# Changes to a minibinder against a YopX domain protein

The starting design was a helical minibinder of 90 residues, modelled against a YopX protein domain-containing protein from Bacteroidales.

Target sequence: MKIESIKFKAKRLDGKGWAIGDLLHSYENGAIIVPIEGGGAFSVDPSTVCQFTGLKDCKGNELYEHDVIKNYPFIPSEIVWSEELSGYYLTYANGKIYEKPLGHYLSLGKFIAVGNKFDKEK

Starting design: QSEVEKILKAFEKNPEEMSDEEKLSFLLKLFKSKEGFEEAFKKAAEIVESGNPKFNDPNLPFKERVKSLSEEERRVLFQALGDIYMNRLQ

All structures and binding outcomes described here are computational predictions, not experimental measurements.

The binder's helix 5 made much of the interface. Its V76 and A80 lay against target Y92, while its Q79 hydrogen-bonded to target S77 and the backbone of P76 and A93. Further along, binder D83 hydrogen-bonded to target Y92 and Y105, N87 bonded to H104 and Y105, and M86 rested on Y105 and F111.

On one flank, binder V4, L8, P15, F26 and L30 covered the target loop Y72–P73–F74, and binder E16 formed a salt bridge with target K70. On the other, binder I47 and E49 met the target's Y92–K96 loop.

## Candidate 1: E72L

E72L, in helix 5, was expected to leave affinity about the same. The glutamate had only grazed target A93 and N94, whereas leucine settled against A93. This small nonpolar contact brought no evident benefit, and the starting design remained the running best.

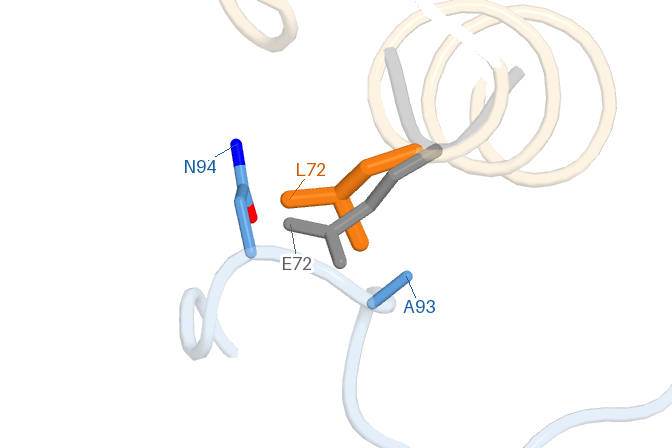
E72L beside target A93 and N94, with the old side chain gray, the new one orange and target residues blue. These views use one predicted model apiece and draw its polar contacts as dashes; a bond that most other predictions lack is treated as absent in the text.

## Candidate 2: I47K

With I47K in helix 3, the candidate was predicted to be neither a stronger nor a weaker binder. Lysine kept the contact with target Y92 and the backbone hydrogen bond to N94, but lost the one to K96. Its long aliphatic stem may have stood in for isoleucine. The change was not kept.

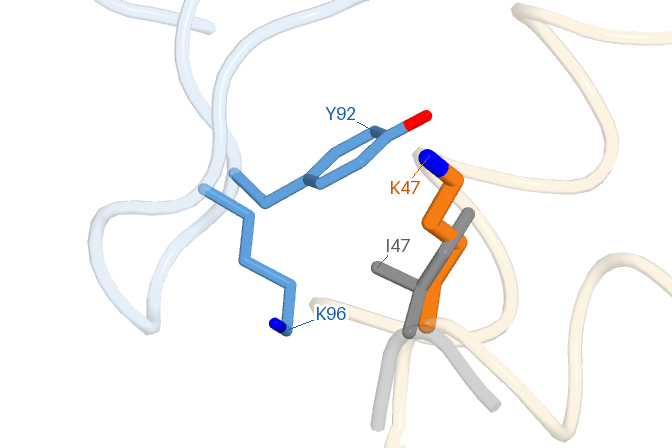
I47K with target Y92 and K96.

## Candidate 3: I47M and V76I

Pairing I47M with V76I made no clear difference to expected affinity. Methionine lay against target Y92 and K96 without the earlier backbone hydrogen bonds. Isoleucine, in helix 5, kept valine's contacts with target A93 and N94 but not Y92. Elsewhere, binder L27 and F78 gained contacts while V4, L8 and E16 lost some. Neither change was adopted.

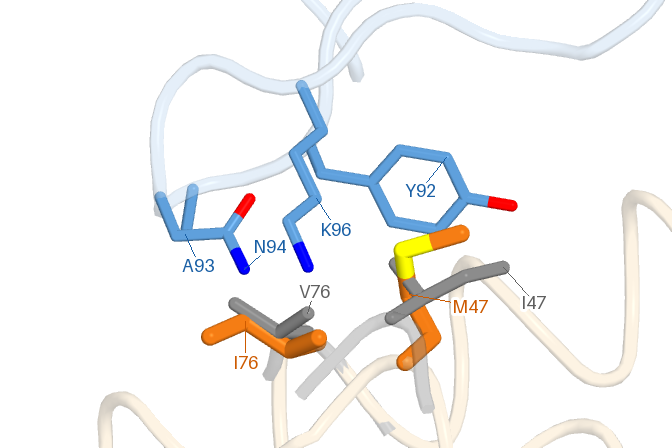
I47M and V76I with target Y92, A93, N94 and K96.

## Candidate 4: V76T

V76T was expected to enhance affinity, and the candidate became the running best. Valine had rested against target Y92, A93 and N94. Threonine stayed against Y92 and N94 and added a hydrogen bond to the N94 backbone. Binder E72 also closed in on target A93 and N94, and binder F78 on target I75.

Threonine is shaped much like valine, with a hydroxyl in place of one methyl. It probably helped by satisfying a polar backbone group without adding bulk, which the isoleucine tried earlier could not do.

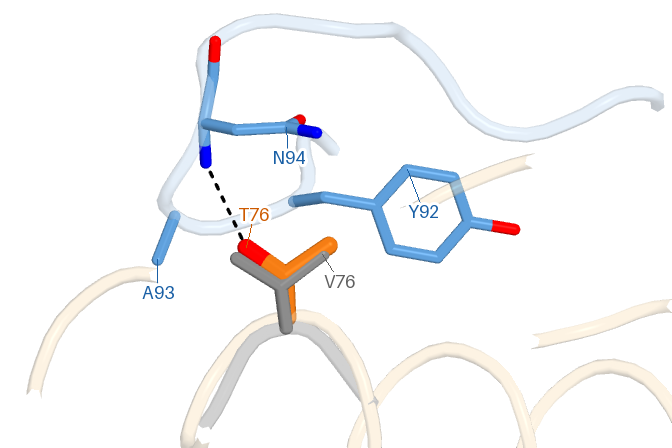
V76T with target Y92, A93 and N94.

## Candidate 5: L27I and Y85F

L27I and Y85F together left predicted affinity level with the running best. In helix 2, isoleucine brushed target F74 as lightly as leucine had. In helix 5, phenylalanine preserved tyrosine's contact with F74, suggesting that the hydroxyl was dispensable. Binder V4 slipped off target P73, and the pair was set aside.

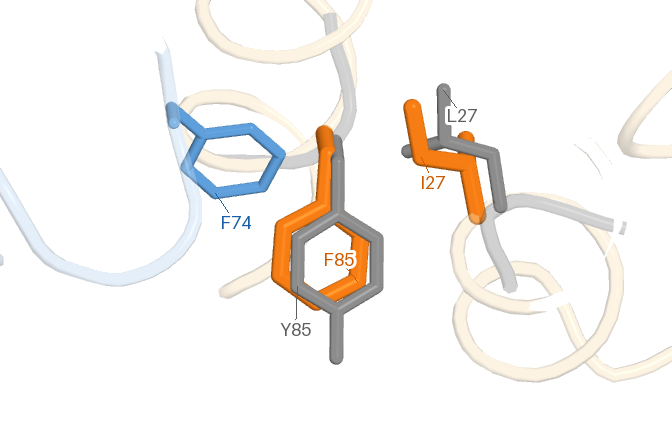
Y85F and L27I near target F74.

## Candidate 6: K54A and Y85F

The candidate carrying K54A and Y85F was expected to bind about as well as the running best, and did not replace it. Loop position 54 made no lasting contact with the target as either lysine or alanine. The ring at position 85 again stayed against target F74.

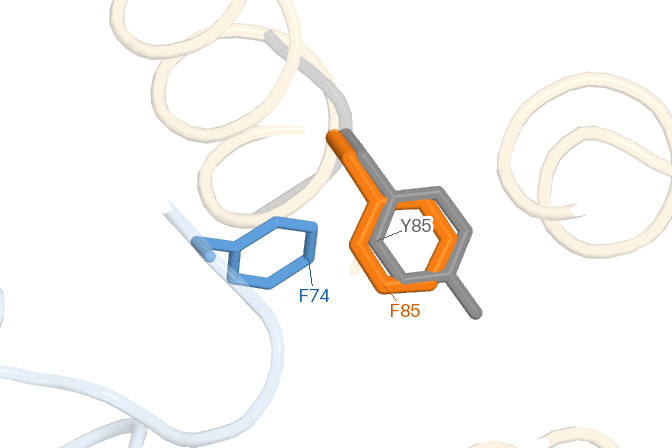
Y85F beside target F74.

## Candidate 7: L27I

On its own, L27I was expected neither to enhance nor to reduce affinity. Leucine's faint contact with target F74 disappeared with isoleucine, so it had probably contributed little. The running best kept its leucine.

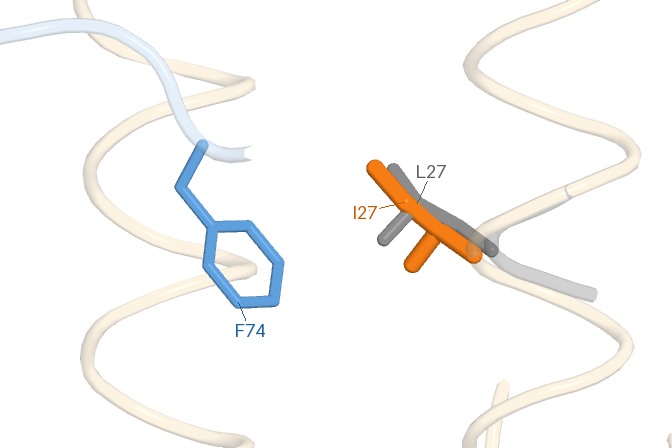
L27I near target F74.

## Candidate 8: F41W and Y85F

Expected affinity held steady with F41W and Y85F, and neither was retained. Position 41, in helix 3, had no steady hold on the target with either ring, and this time F85 lost its contact with target F74. Binder F11 and E12 picked up contacts with target P73 and Y72 as V4, L8 and P15 gave some up, perhaps an even exchange.

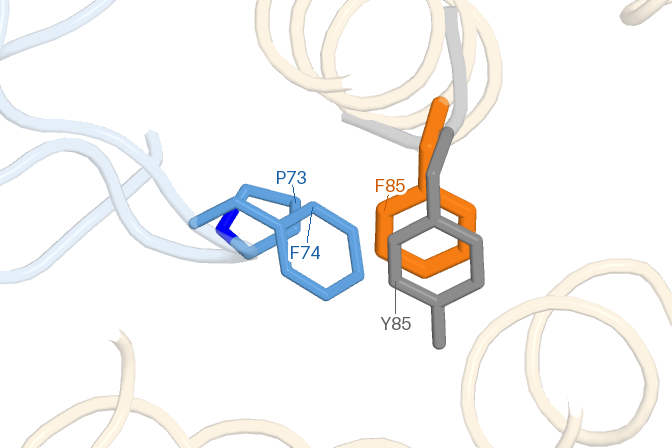
Y85F with target P73 and F74.

## Candidate 9: E16W

The loop change E16W was not expected to make a stronger or weaker binder. Tryptophan lay against target K70, replacing the glutamate's salt bridge. Binder E5 gained a salt bridge with target K110, and binder L27 met target F74, while binder L8 left target P73. These gains and losses may have balanced, and the change was dropped.

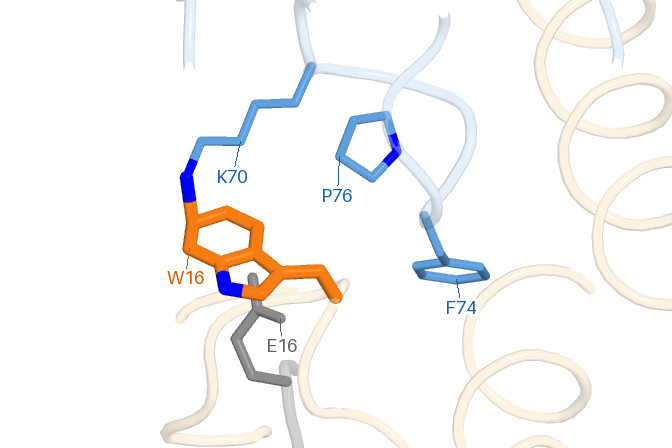
E16W with target K70, F74 and P76.

## Candidate 10: E49G

E49G had no appreciable effect on predicted affinity. Glycine at this loop position removed both the packing and the salt bridge with target K96, while binder Q90 gained contact with target H104. Surface salt bridges compete with water and often contribute little, which may have been the case here. The running best stood.

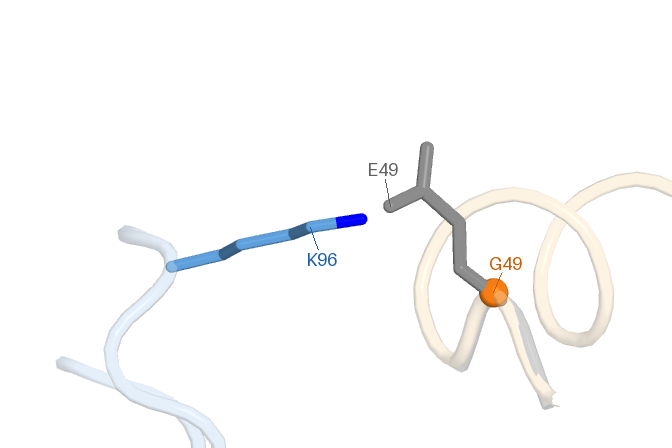
E49G beside target K96.

## Candidate 11: E49G and Y85F

Combining E49G with Y85F gave a binder of similar expected strength to the running best. The salt bridge with target K96 vanished again, and phenylalanine maintained the contact with target F74. The pair was not carried forward.

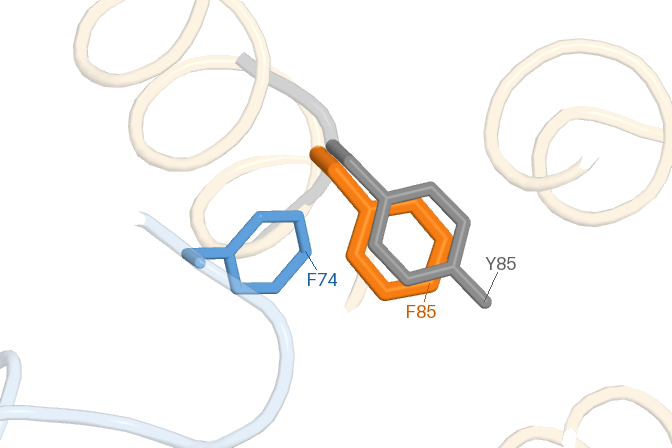
Y85F next to target F74.

## Candidate 12: M86L

For M86L, in helix 5, expected affinity was essentially unchanged. Leucine retained methionine's contacts with target Y105 and F111 and also reached L108. However, binder V4 and L8 lost target P73, and binder F78 lost target I75. The hydrophobic patch seemed to accept either aliphatic side chain, and methionine stayed.

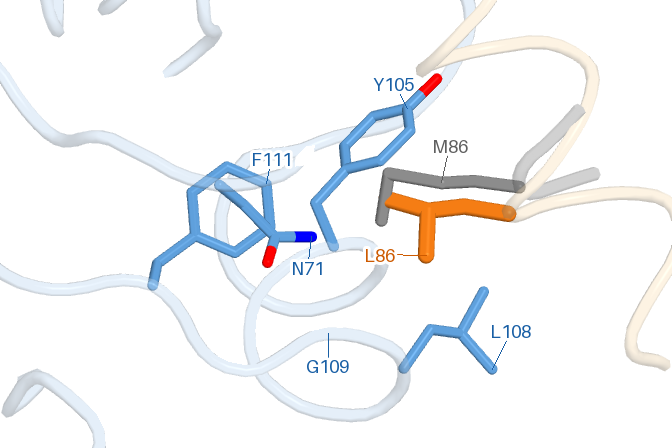
M86L with target N71, Y105, L108, G109 and F111.

## Candidate 13: R75K

R75K, also in helix 5, left the candidate about as strong a predicted binder as the running best. Arginine had only skimmed target I75, P76 and A93, while lysine sat more firmly against I75 and A93. Binder L27 gained contact with target F74, but binder N87 lost its hydrogen bond to target Y105, possibly cancelling any benefit. Arginine was retained.

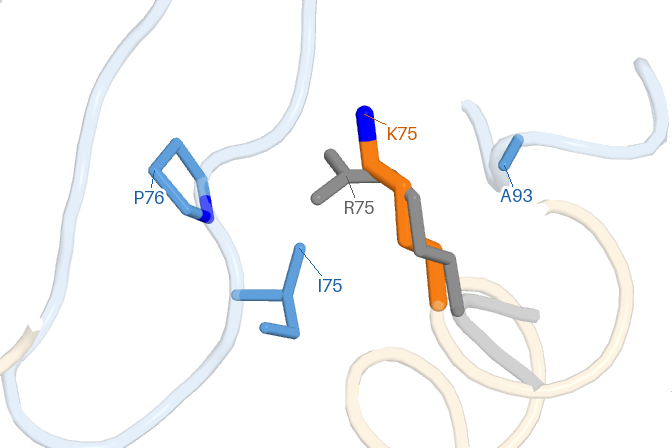
R75K with target I75, P76 and A93.

## Candidate 14: I47R and A80G

No real shift in affinity was expected from I47R with A80G. Arginine lay along target Y92 and hydrogen-bonded to it, keeping the backbone bond to N94 but not the one to K96. Glycine, lacking alanine's methyl, nearly lost touch with Y92. Opposing effects on that tyrosine could have offset each other, but the changes were not tested separately. Neither was kept.

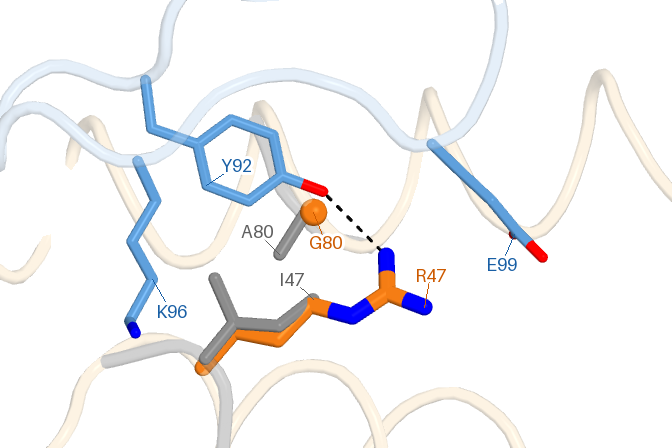
I47R and A80G with target Y92, K96 and E99.

## Candidate 15: Q79D and M86F

With Q79D and M86F, the candidate was expected to be a much weaker binder, and it was discarded. Aspartate lay against target Y92 and Y98, but lost glutamine's contact with I75 and its hydrogen bonds to S77 and the backbone of P76 and A93. Phenylalanine kept target Y105, left F111 and reached N71, F74 and L108. Binder L30 and F78 also lost their contacts with target F74 and I75.

Aspartate is shorter than glutamine and lacks its amide donor, so a broken hydrogen-bond network and a poorly satisfied charge were plausible causes. The bulky ring at position 86 may also have disturbed the fit, and neither change could be blamed alone.

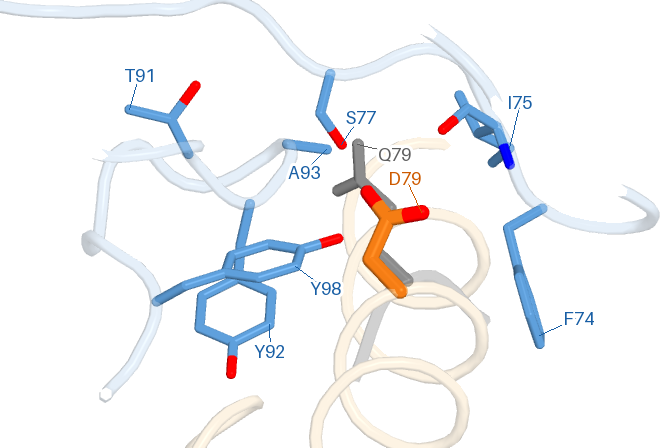
Q79D with target F74, I75, S77, T91, Y92, A93 and Y98.

## Candidate 16: V48A

Trimming helix 3 with V48A was expected to preserve affinity. Both valine and alanine made only glancing contact with target N94, so there was apparently little to lose. Binder Q90 gained contact with target H104, but the running best stayed in place.

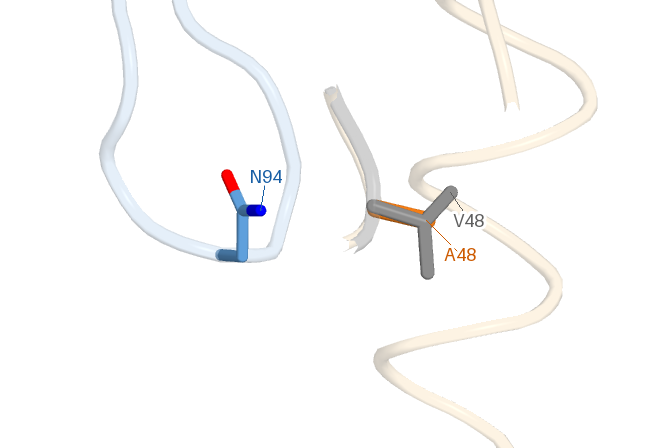
V48A near target N94.

## Candidate 17: E46W

Predicted affinity scarcely moved with E46W, in helix 3. Like glutamate, tryptophan hardly reached target K96, and its large ring found no surface to cover. Binder L27 gained contact with target F74. The change was not taken up.

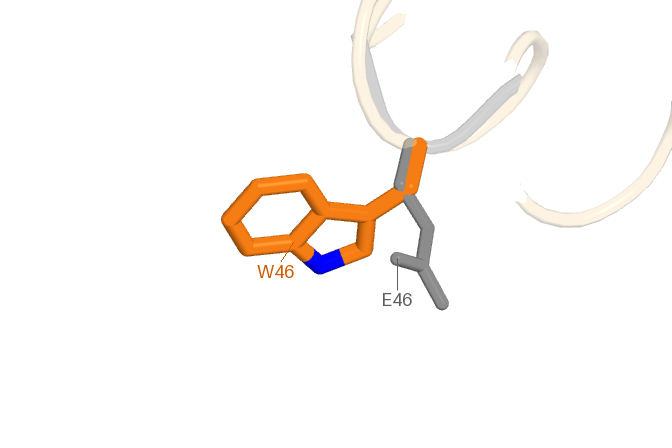
E46W, with no target residue close enough to be drawn.

## Candidate 18: Q1D and E16Y

Q1D with E16Y was expected to make a stronger binder, and the candidate became the running best. At the N-terminus, glutamine's hydrogen bond to target N71 gave way to a faint contact between aspartate and target K110. Tyrosine gave up glutamate's salt bridge with target K70, but lay against K70, Y72 and P73 and hydrogen-bonded to the F74 backbone. Binder N87 also gained contact with target K100.

The tyrosine seemed the likelier contributor, since it combined ring packing with a hydrogen bond that tryptophan had not made. Because it arrived together with Q1D, that remained an inference.

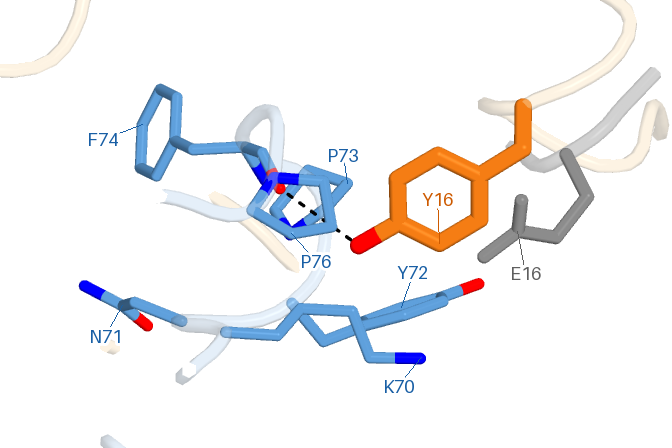
E16Y with target K70, N71, Y72, P73, F74 and P76.

## The final design

The best design overall carried Q1D, E16Y and V76T. It was expected to be a much stronger binder than the starting design, and its interface was modelled with confidence.

Final design: DSEVEKILKAFEKNPYEMSDEEKLSFLLKLFKSKEGFEEAFKKAAEIVESGNPKFNDPNLPFKERVKSLSEEERRTLFQALGDIYMNRLQ

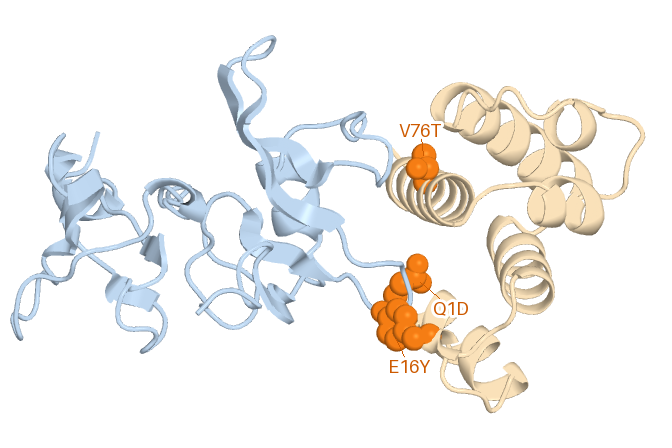
The whole final complex, with the target pale blue, the binder pale orange and side chains that differ from the start as orange spheres.

## What this target wants from a binder

The predictions favored a helix laid across target Y92 and Y105, with polar side chains placed to meet the target's loop backbone. Binder position 76 suited threonine, which combined compact packing with a hydrogen bond to target N94. Position 79 appeared to suit glutamine, which reached target P76, S77 and A93. Binder D83 and N87, never varied, supplied hydrogen bonds around target Y105, although D83 ended up near the like charge of target E99. Position 86 accepted methionine or leucine against target L108 and F111.

On the target's Y72–P73–F74 loop, the favored design placed nonpolar side chains at binder positions 4, 8, 15, 26 and 30. It also had tyrosine at position 16, bonded to the F74 backbone, with aspartate at position 1. Binder position 47 tolerated several long side chains against target Y92.

The main thing to avoid, by these predictions, was a short acid at position 79 together with a bulky ring at position 86. Extra bulk at peripheral positions such as 41 and 46 offered no evident gain, and the salt bridges to target K70 and K96 appeared dispensable. Both gains in expected affinity came with a hydroxyl-bearing side chain that sat against a target loop and hydrogen-bonded to its backbone.